# Nanobody variants against a DUF2170 protein

An isoleucine on one helix of the target, a DUF2170 family protein from Pseudomonadota, was touched by all three CDRs of the starting nanobody. The structures and outcomes below were computed, so they are plausible predictions that no experiment has checked.

Target sequence: MENEAMSQQWTTKALYDAINATEEFPHREHLTLTLEHGTDPSISLELASYGDLHVHLAASGEQVFVSTVLCHADQVDDRAGFNDACLRLNPHNPLSNIGITTVGDEDVYTIFGELSSRSPLSNIIEEILVLAHNTIRAAHELKSFIH

Starting nanobody: QVQLVESGGGLVQAGGSLRLSCAASGNIDIIVSMGWYRQTPGSQRELVATINRLFLASAGNTNYVDSVKGRFTISGDNAKNTVYLQMSSLKPEDTAVYYCNLIEFDSSENEVYEYWGQGTQVTVSS

Predicted complex (target, then binder):
């Protein structure tokens, strides 16, 4: 009963409030959170200690989704080679991986992951930090493809 | 251990120019960013300028405190792990100790580390 009562689904607003209140986030004095209001709210995190990395976080039904932009497709010199390199990196990325999504009319390469919306806050914080680590490593490993 | 060595400070007349340099040495994994901060007695250390050393969508992106925009330029030499601050149109209020900063990601430990130089004095006389 106690564990089941603690297993409620996150909403984006509740997640924003929890992250804003916690002392568990490393380097939290360098963390900036913004809640984007509306029908489909989302959280924007700026991680100054991780190279001013921008992370997007949202809860949607049964999932919490986390992502960041790695690069824009028009920055990539050799798309076929780059895609192959991304796919070969993915098995080495814990908890989040490289994909392509469309923003407006443009393809962007993202690093993204998902958790159950019933995950404890500590797991969600871990997901964000591991995503930041994966993004730094991918940026370093793939820099020769980017102009 | 990472060591940061600053140079280029000194005394200059208002309206003049200085170029600060900072070289990083030691066992450095992935440089995330480098930058310059400054401090006057009785104040907290203030960001002056940073440069992102990662390629991402923000590769080479710079950030400046408003009071130096248009007057100061940060640049880097990735081959030498070196960052520069070109300071132009200097004002007496730019007088401070300037500190080099480096943020490293250690991929074997999944940790970020922050390093500081010893500081170099910039004095702008009116």
């Amino acid at each position: 009963m106690e564990n089941e009562a603690m297993s409620q689904q996150w909403t984006t607003k509740a997640l924003y409030d929890a992250i804003n209140a916690t002392e568990e986030f490393p380097h939290r004095e360098h963390l900036t959170l913004t809640l984007e209001h509306g029908t489909d709210p989302s959280i924007s995190l700026e991680l100054a200690s991780y190279g001013d990395l921008h992370v997007h976080l949202a809860a949607s039904g049964e999932q919490v989704f986390v992502s960041t932009v790695l690069c824009h497709a028009d920055q990539v010199d050799d798309r076929a080679g780059f895609n192959d390199a991304c796919l070969r990196l993915n098995p080495h990325n814990p908890l989040s991986n490289i994909g392509i999504t469309t923003v407006g009319d443009e393809d962007v390469y993202t690093i993204f992951g998902e958790l159950s919306s019933r995950s404890p806050l500590s797991n969600i914080i871990e997901e964000i930090l591991v995503l930041a680590h994966n993004t730094i490593r991918a940026a370093h490993e793939l820099k020769s493809f980017i102009h | 251990q990472v060591q940061l060595v600053e140079s280029g400070g000194g005394l200059v007349q208002a309206g003049g120019s200085l170029r600060l340099s900072c070289a990083a040495s030691g066992n450095i994994d992935i440089i995330v960013s480098m930058g310059w901060y400054r401090q006057t007695p009785g104040s907290q250390r203030e960001l002056v300028a940073t440069i992102n050393r990662l390629f991402l969508a923000s590769a080479g992106n710079t950030n400046y405190v408003d009071s130096v925009k248009g007057r100061f330029t940060i640049s880097g030499d990735n081959a030498k792990n070196t960052v520069y601050l070109q300071m132009s149109s200097l004002k007496p209020e730019d007088t401070a100790v300037y500190y080099c900063n480096l943020i490293e990601f250690d991929s074997s430990e999944n940790e970020v580390y922050e390093y500081w130089g010893q500081g170099t004095q910039v004095t702008v006389s009116s």

Numbering is sequential along each chain and follows no antibody scheme. Residues belong to the nanobody unless marked as the target's. Each variant was compared with the parent sequence, the best design up to that point.

## 1. N110->V + V112->N

In CDR3, N110 touched target H133 and hydrogen-bonded to target R137, while V112 rested on target Y50. The pair was predicted to diminish binding and was dropped. N112 kept target Y50 and bonded to the backbone of target S49, but V110 retained only target H133. Losing the arginine bond may have mattered, though neither swap was tried alone.

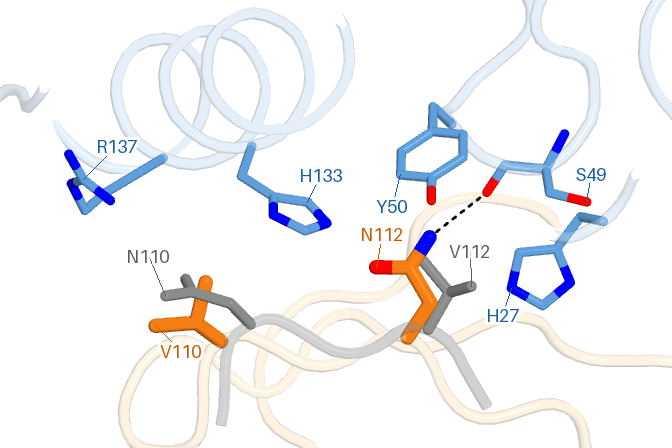
N110->V + V112->N near target Y50, H133 and R137, with old side chains gray, new ones orange and target residues blue. Each close-up shows one of several predicted models, with close polar atoms joined by dashes; the discussion ignores those that don't recur across predictions.

## 2. S33->Q

S33 in CDR1 had no stable contact with the target. The calculation favored the swap, and it entered the parent sequence. Q33 lay against target G51 and hydrogen-bonded to target D52, probably because its longer side chain spanned a gap that serine could not.

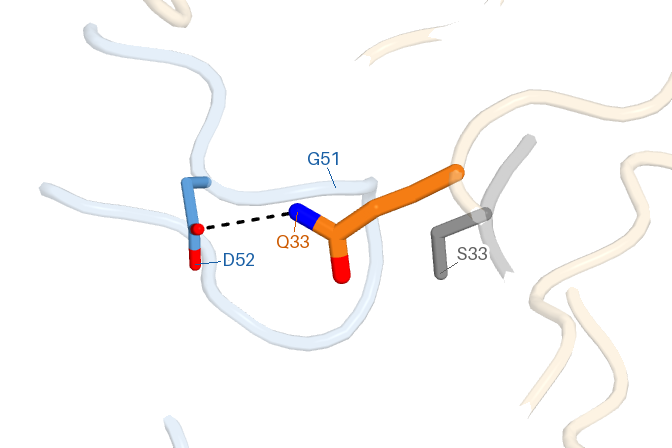
S33->Q beside target G51 and D52.

## 3. F105->W

F105 in CDR3 covered target H133 and I136. Tryptophan was strongly disfavored by the calculation, so F105 stayed. W105 touched target I136 and R137, while S58 lost backbone bonds to target H54 and V69. The larger ring may have shifted the nanobody's seating.

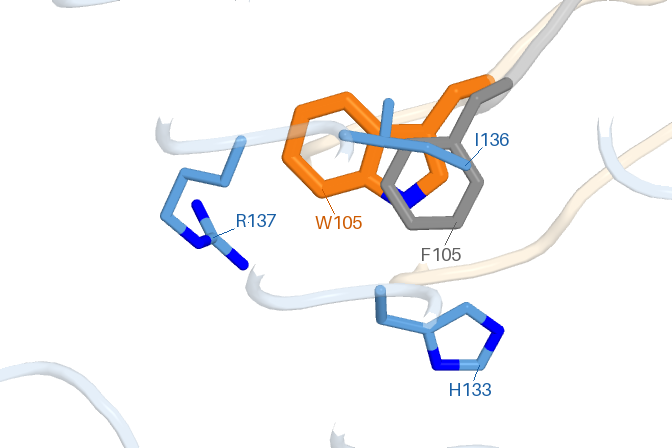
F105->W with target H133, I136 and R137.

## 4. E111->D + V112->Y

In CDR3, E111 made no lasting contact, and V112 touched target H27 and Y50. Predicted binding fell sharply, and both swaps were discarded. D111 stayed unengaged, Y112 met target Y50 and I136, and Q33 lost its hold on target G51 and D52. Crowding by tyrosine is a plausible but unisolated cause.

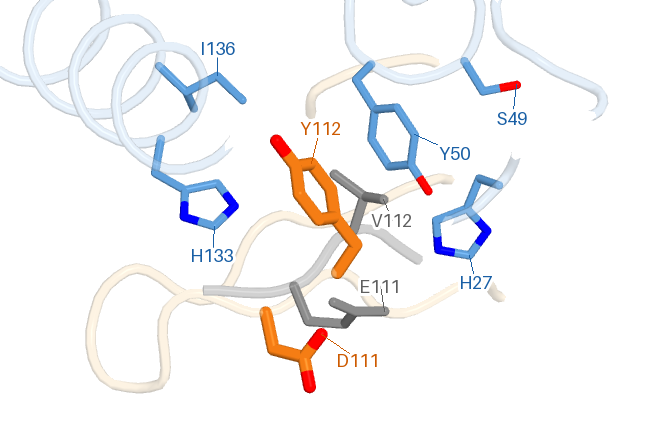
E111->D + V112->Y near target H27, Y50 and I136.

## 5. I103->Y

I103 in CDR3 leaned on target S49. The calculation disfavored this variant, leaving the parent sequence unchanged. Y103 touched the same serine, but L54 left target H140 and S58 lost bonds to target H54 and T68. The ring seemingly disturbed the fit without finding a new partner.

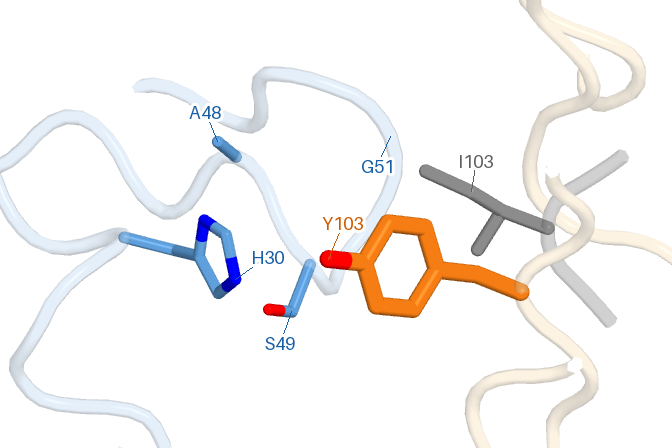
I103->Y near target A48, S49 and G51.

## 6. A57->Q

A57 in CDR2 shared a backbone hydrogen bond with target L70 and touched target C71. Predicted binding was essentially unchanged, and alanine was retained. Q57 held no stable contact, while N110 gained a backbone bond to target H133. The contacts do not explain why the loss cost so little.

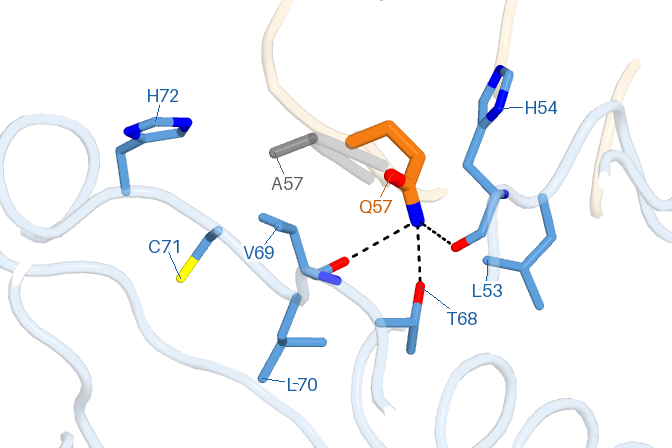
A57->Q beside target L70, C71 and H72.

## 7. F55->P

In the parent sequence, F55 of CDR2 only grazed target L70 and Q75. Proline was predicted to boost binding and was carried forward. P55 settled against target A139, K143 and I146, although S58 lost some backbone bonds. A smaller aliphatic residue apparently fitted the end of this helix better than an aromatic one.

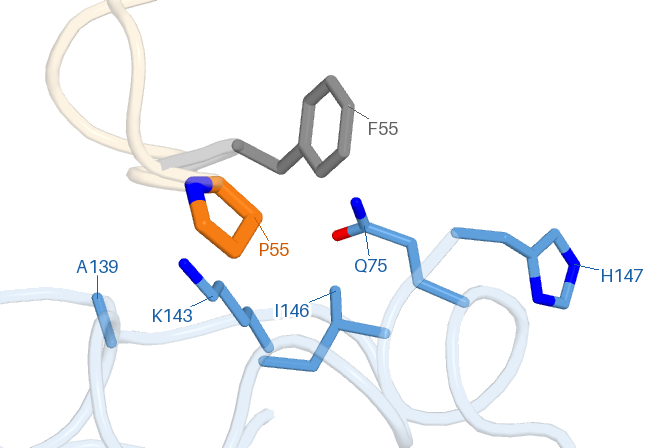
F55->P with target A139, K143 and I146.

## 8. L56->I + I103->L

L56 in CDR2 contacted target T135 and A139, and I103 contacted target S49. The pair was favored by the calculation, and both joined the parent sequence. Each new residue kept the same partners, while I30 regained target I136 and S58 gained bonds to target H54. Altered branching may have improved the seating, but neither swap can be credited alone.

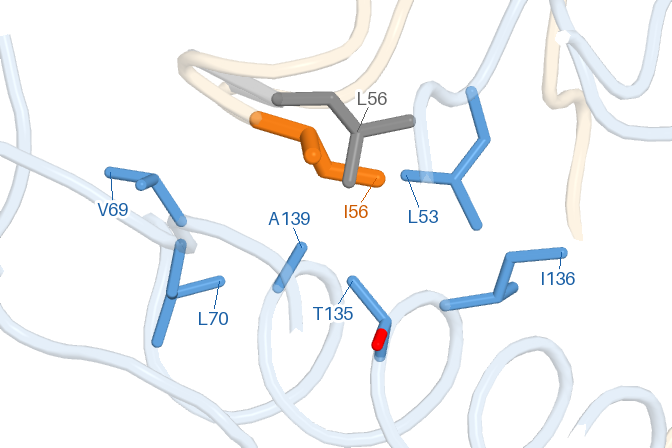
L56->I near target L70, T135 and A139.

## 9. P55->I

P55 now lay against target K143 and I146. The calculation had no real preference, so proline remained. I55 touched target I146 and H147, suggesting that aliphatic contact here mattered more than proline's rigidity.

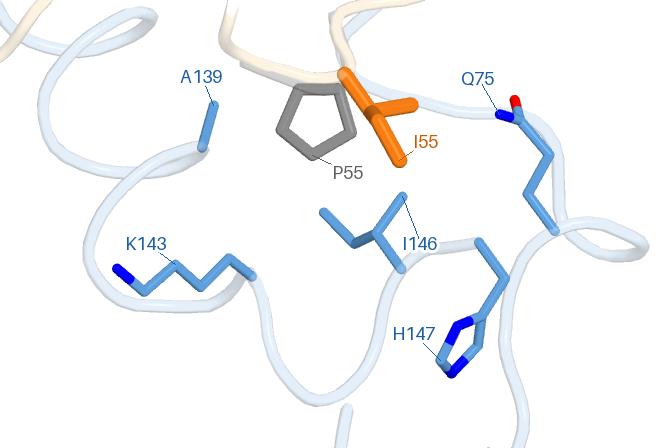
P55->I near target K143, I146 and H147.

## 10. L54->K

L54 in CDR2 nestled among target I136, A139 and H140. Lysine was predicted to diminish binding greatly and was not kept. K54 reached only target K143, and I30 lost target I136. The swap probably gave up hydrophobic packing while bringing like charges together.

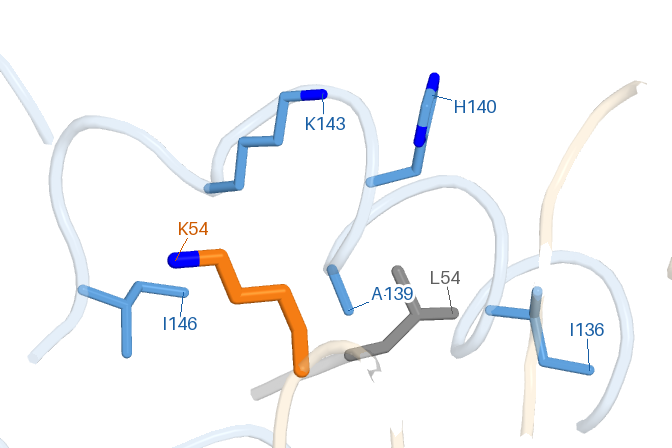
L54->K with target I136, A139, H140 and K143.

## 11. A59->I

A59 in CDR2 brushed target G51, D52 and L53. This swap was disfavored by the calculation and set aside. I59 pressed on target G51 and L53, but N52 lost its bond to the target G51 backbone, and S58 lost bonds to target H54. The added bulk likely pushed these polar partners apart.

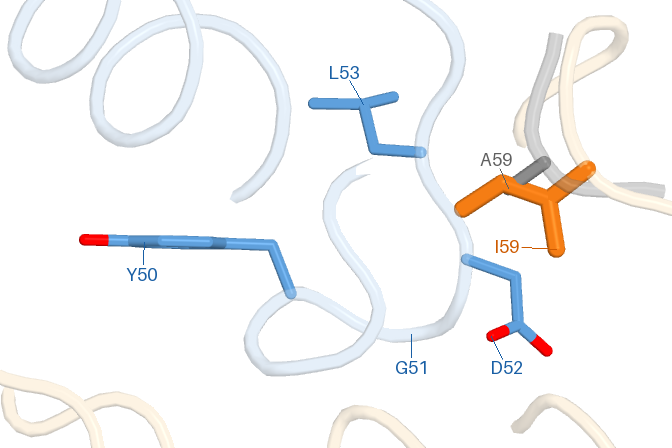
A59->I beside target G51, D52 and L53.

## 12. T50->M + L54->M

In CDR2, T50 skimmed target D52, and L54 contacted target I136, A139 and H140. Together the swaps were predicted to diminish binding, and neither was adopted. M50 found no stable partner, while M54 kept target A139 and H140. Like lysine, it lost target I136, which may have contributed.

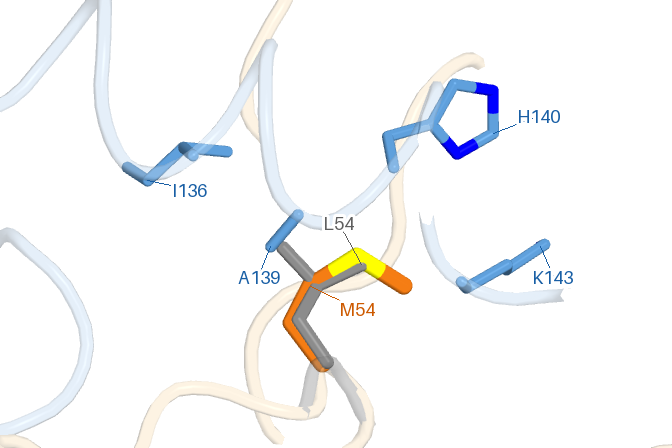
L54->M with target I136, A139 and H140.

## 13. R53->M

R53 in CDR2 had no persistent target contact. The swap was about neutral in the calculation, and arginine stayed. M53 was equally unengaged, which probably explains why removing the charge mattered little.

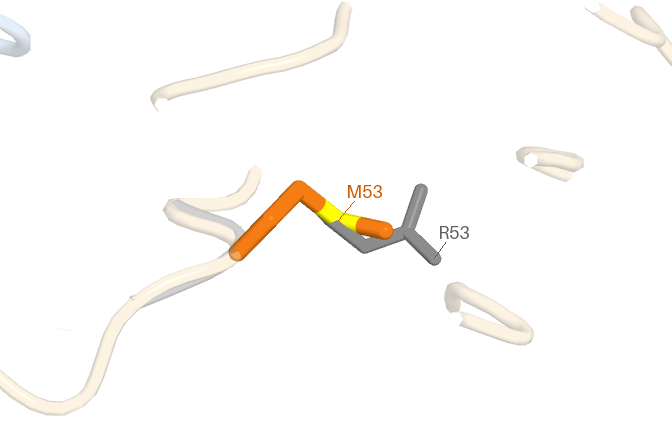
R53->M, with no target residue near enough to draw.

## 14. I56->Y

I56 sat against target T135 and A139. The calculation strongly disfavored tyrosine, and the parent sequence stood. Y56 contacted target L53, T135 and I136, while N52 and A57 lost their bonds to the backbones of target G51 and L70, respectively. The ring was probably too large for this space between helix and strands.

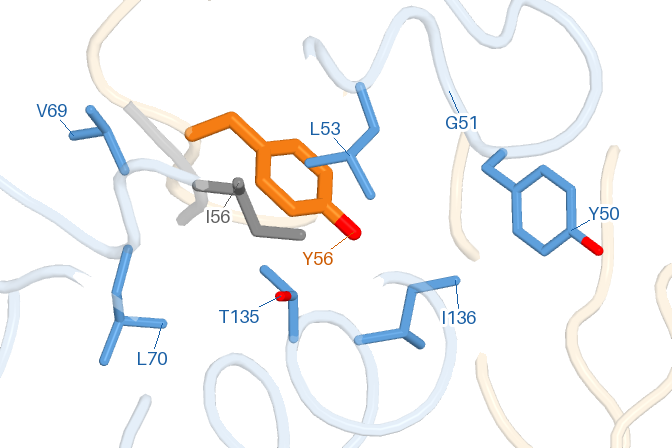
I56->Y among target L53, L70, T135 and I136.

## 15. I30->Y + V112->L

I30 in CDR1 touched target I136 and H140, and V112 touched target H27 and Y50. The variant was predicted to diminish binding and went no further. Y30 kept only target H140, and L112 met target Y50, H133 and I136. L54 lost target I136, and S58 loosened from target H54. Either larger side chain could have displaced these contacts.

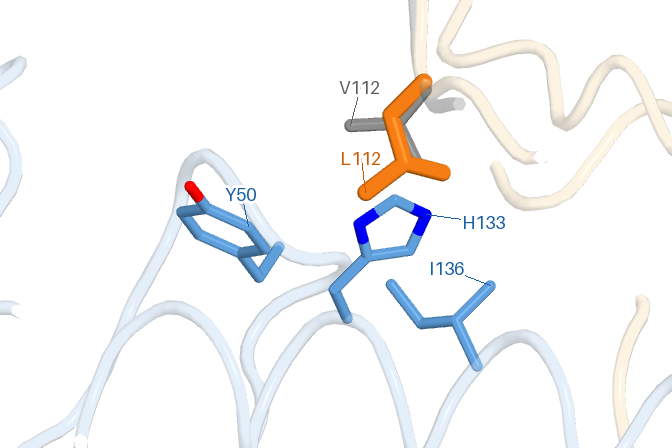
V112->L near target Y50, H133 and I136, with the old binder overlaid on the new pose.

## 16. S58->N

S58 in CDR2 formed backbone and side-chain hydrogen bonds with target H54 and V69, and also bonded to target T68. Asparagine was heavily disfavored by the calculation, so serine remained. N58 bonded instead to the backbones of target G51 and D52, and N52 lost its bond to target G51. Serine's small size probably allowed a close approach to the strands that asparagine could not match.

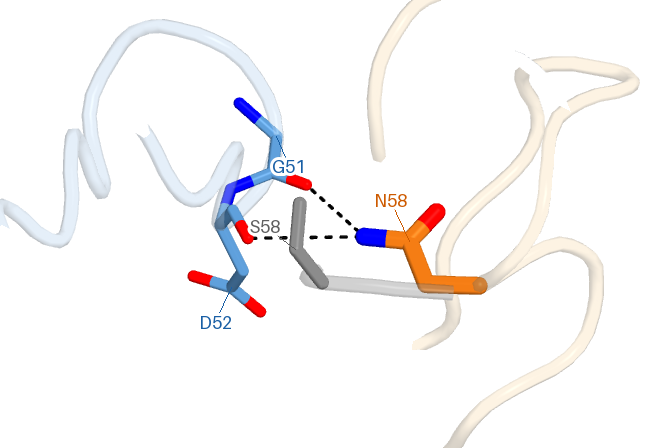
S58->N near target G51 and D52, with the old binder overlaid on the new pose.

## The final design

The best design carried S33->Q + F55->P + L56->I + I103->L. It was strongly favored over the start by the calculation, and its interface was predicted with confidence.

Final nanobody: QVQLVESGGGLVQAGGSLRLSCAASGNIDIIVQMGWYRQTPGSQRELVATINRLPIASAGNTNYVDSVKGRFTISGDNAKNTVYLQMSSLKPEDTAVYYCNLLEFDSSENEVYEYWGQGTQVTVSS

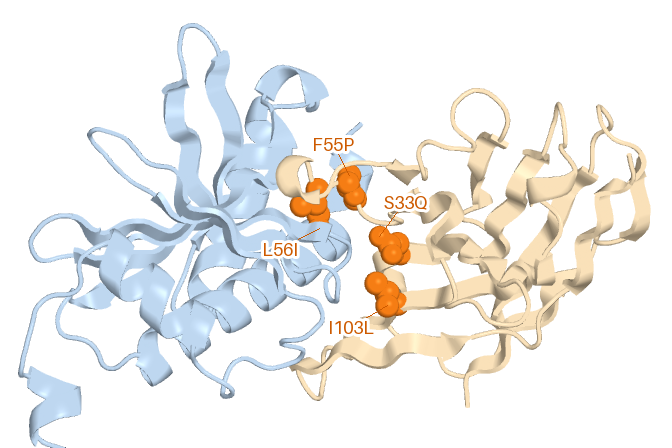
The final complex, with the target pale blue, the nanobody pale orange and the changed side chains as orange spheres.

## What the target wants

Along the target helix bearing I136, A139 and H140, the predictions favored moderately sized hydrophobic side chains: leucine at nanobody position 54, proline or isoleucine at 55, isoleucine at 56 and phenylalanine at 105. The best design also kept I30 on this helix, N110 bonded to target R137, and the aliphatic L103 and V112 against target S49 and Y50.

Along the target's strands and adjoining loop, they favored well-placed hydrogen bonds: Q33 to target D52, N52 to target G51, and above all S58 to target H54, T68 and V69. Positions 53 and 57 tolerated the swaps tried.

The predictions argued against lysine at 54 and extra bulk at 56, 58, 59, 103 or 105. A larger side chain often made contacts of its own while its neighbors lost theirs.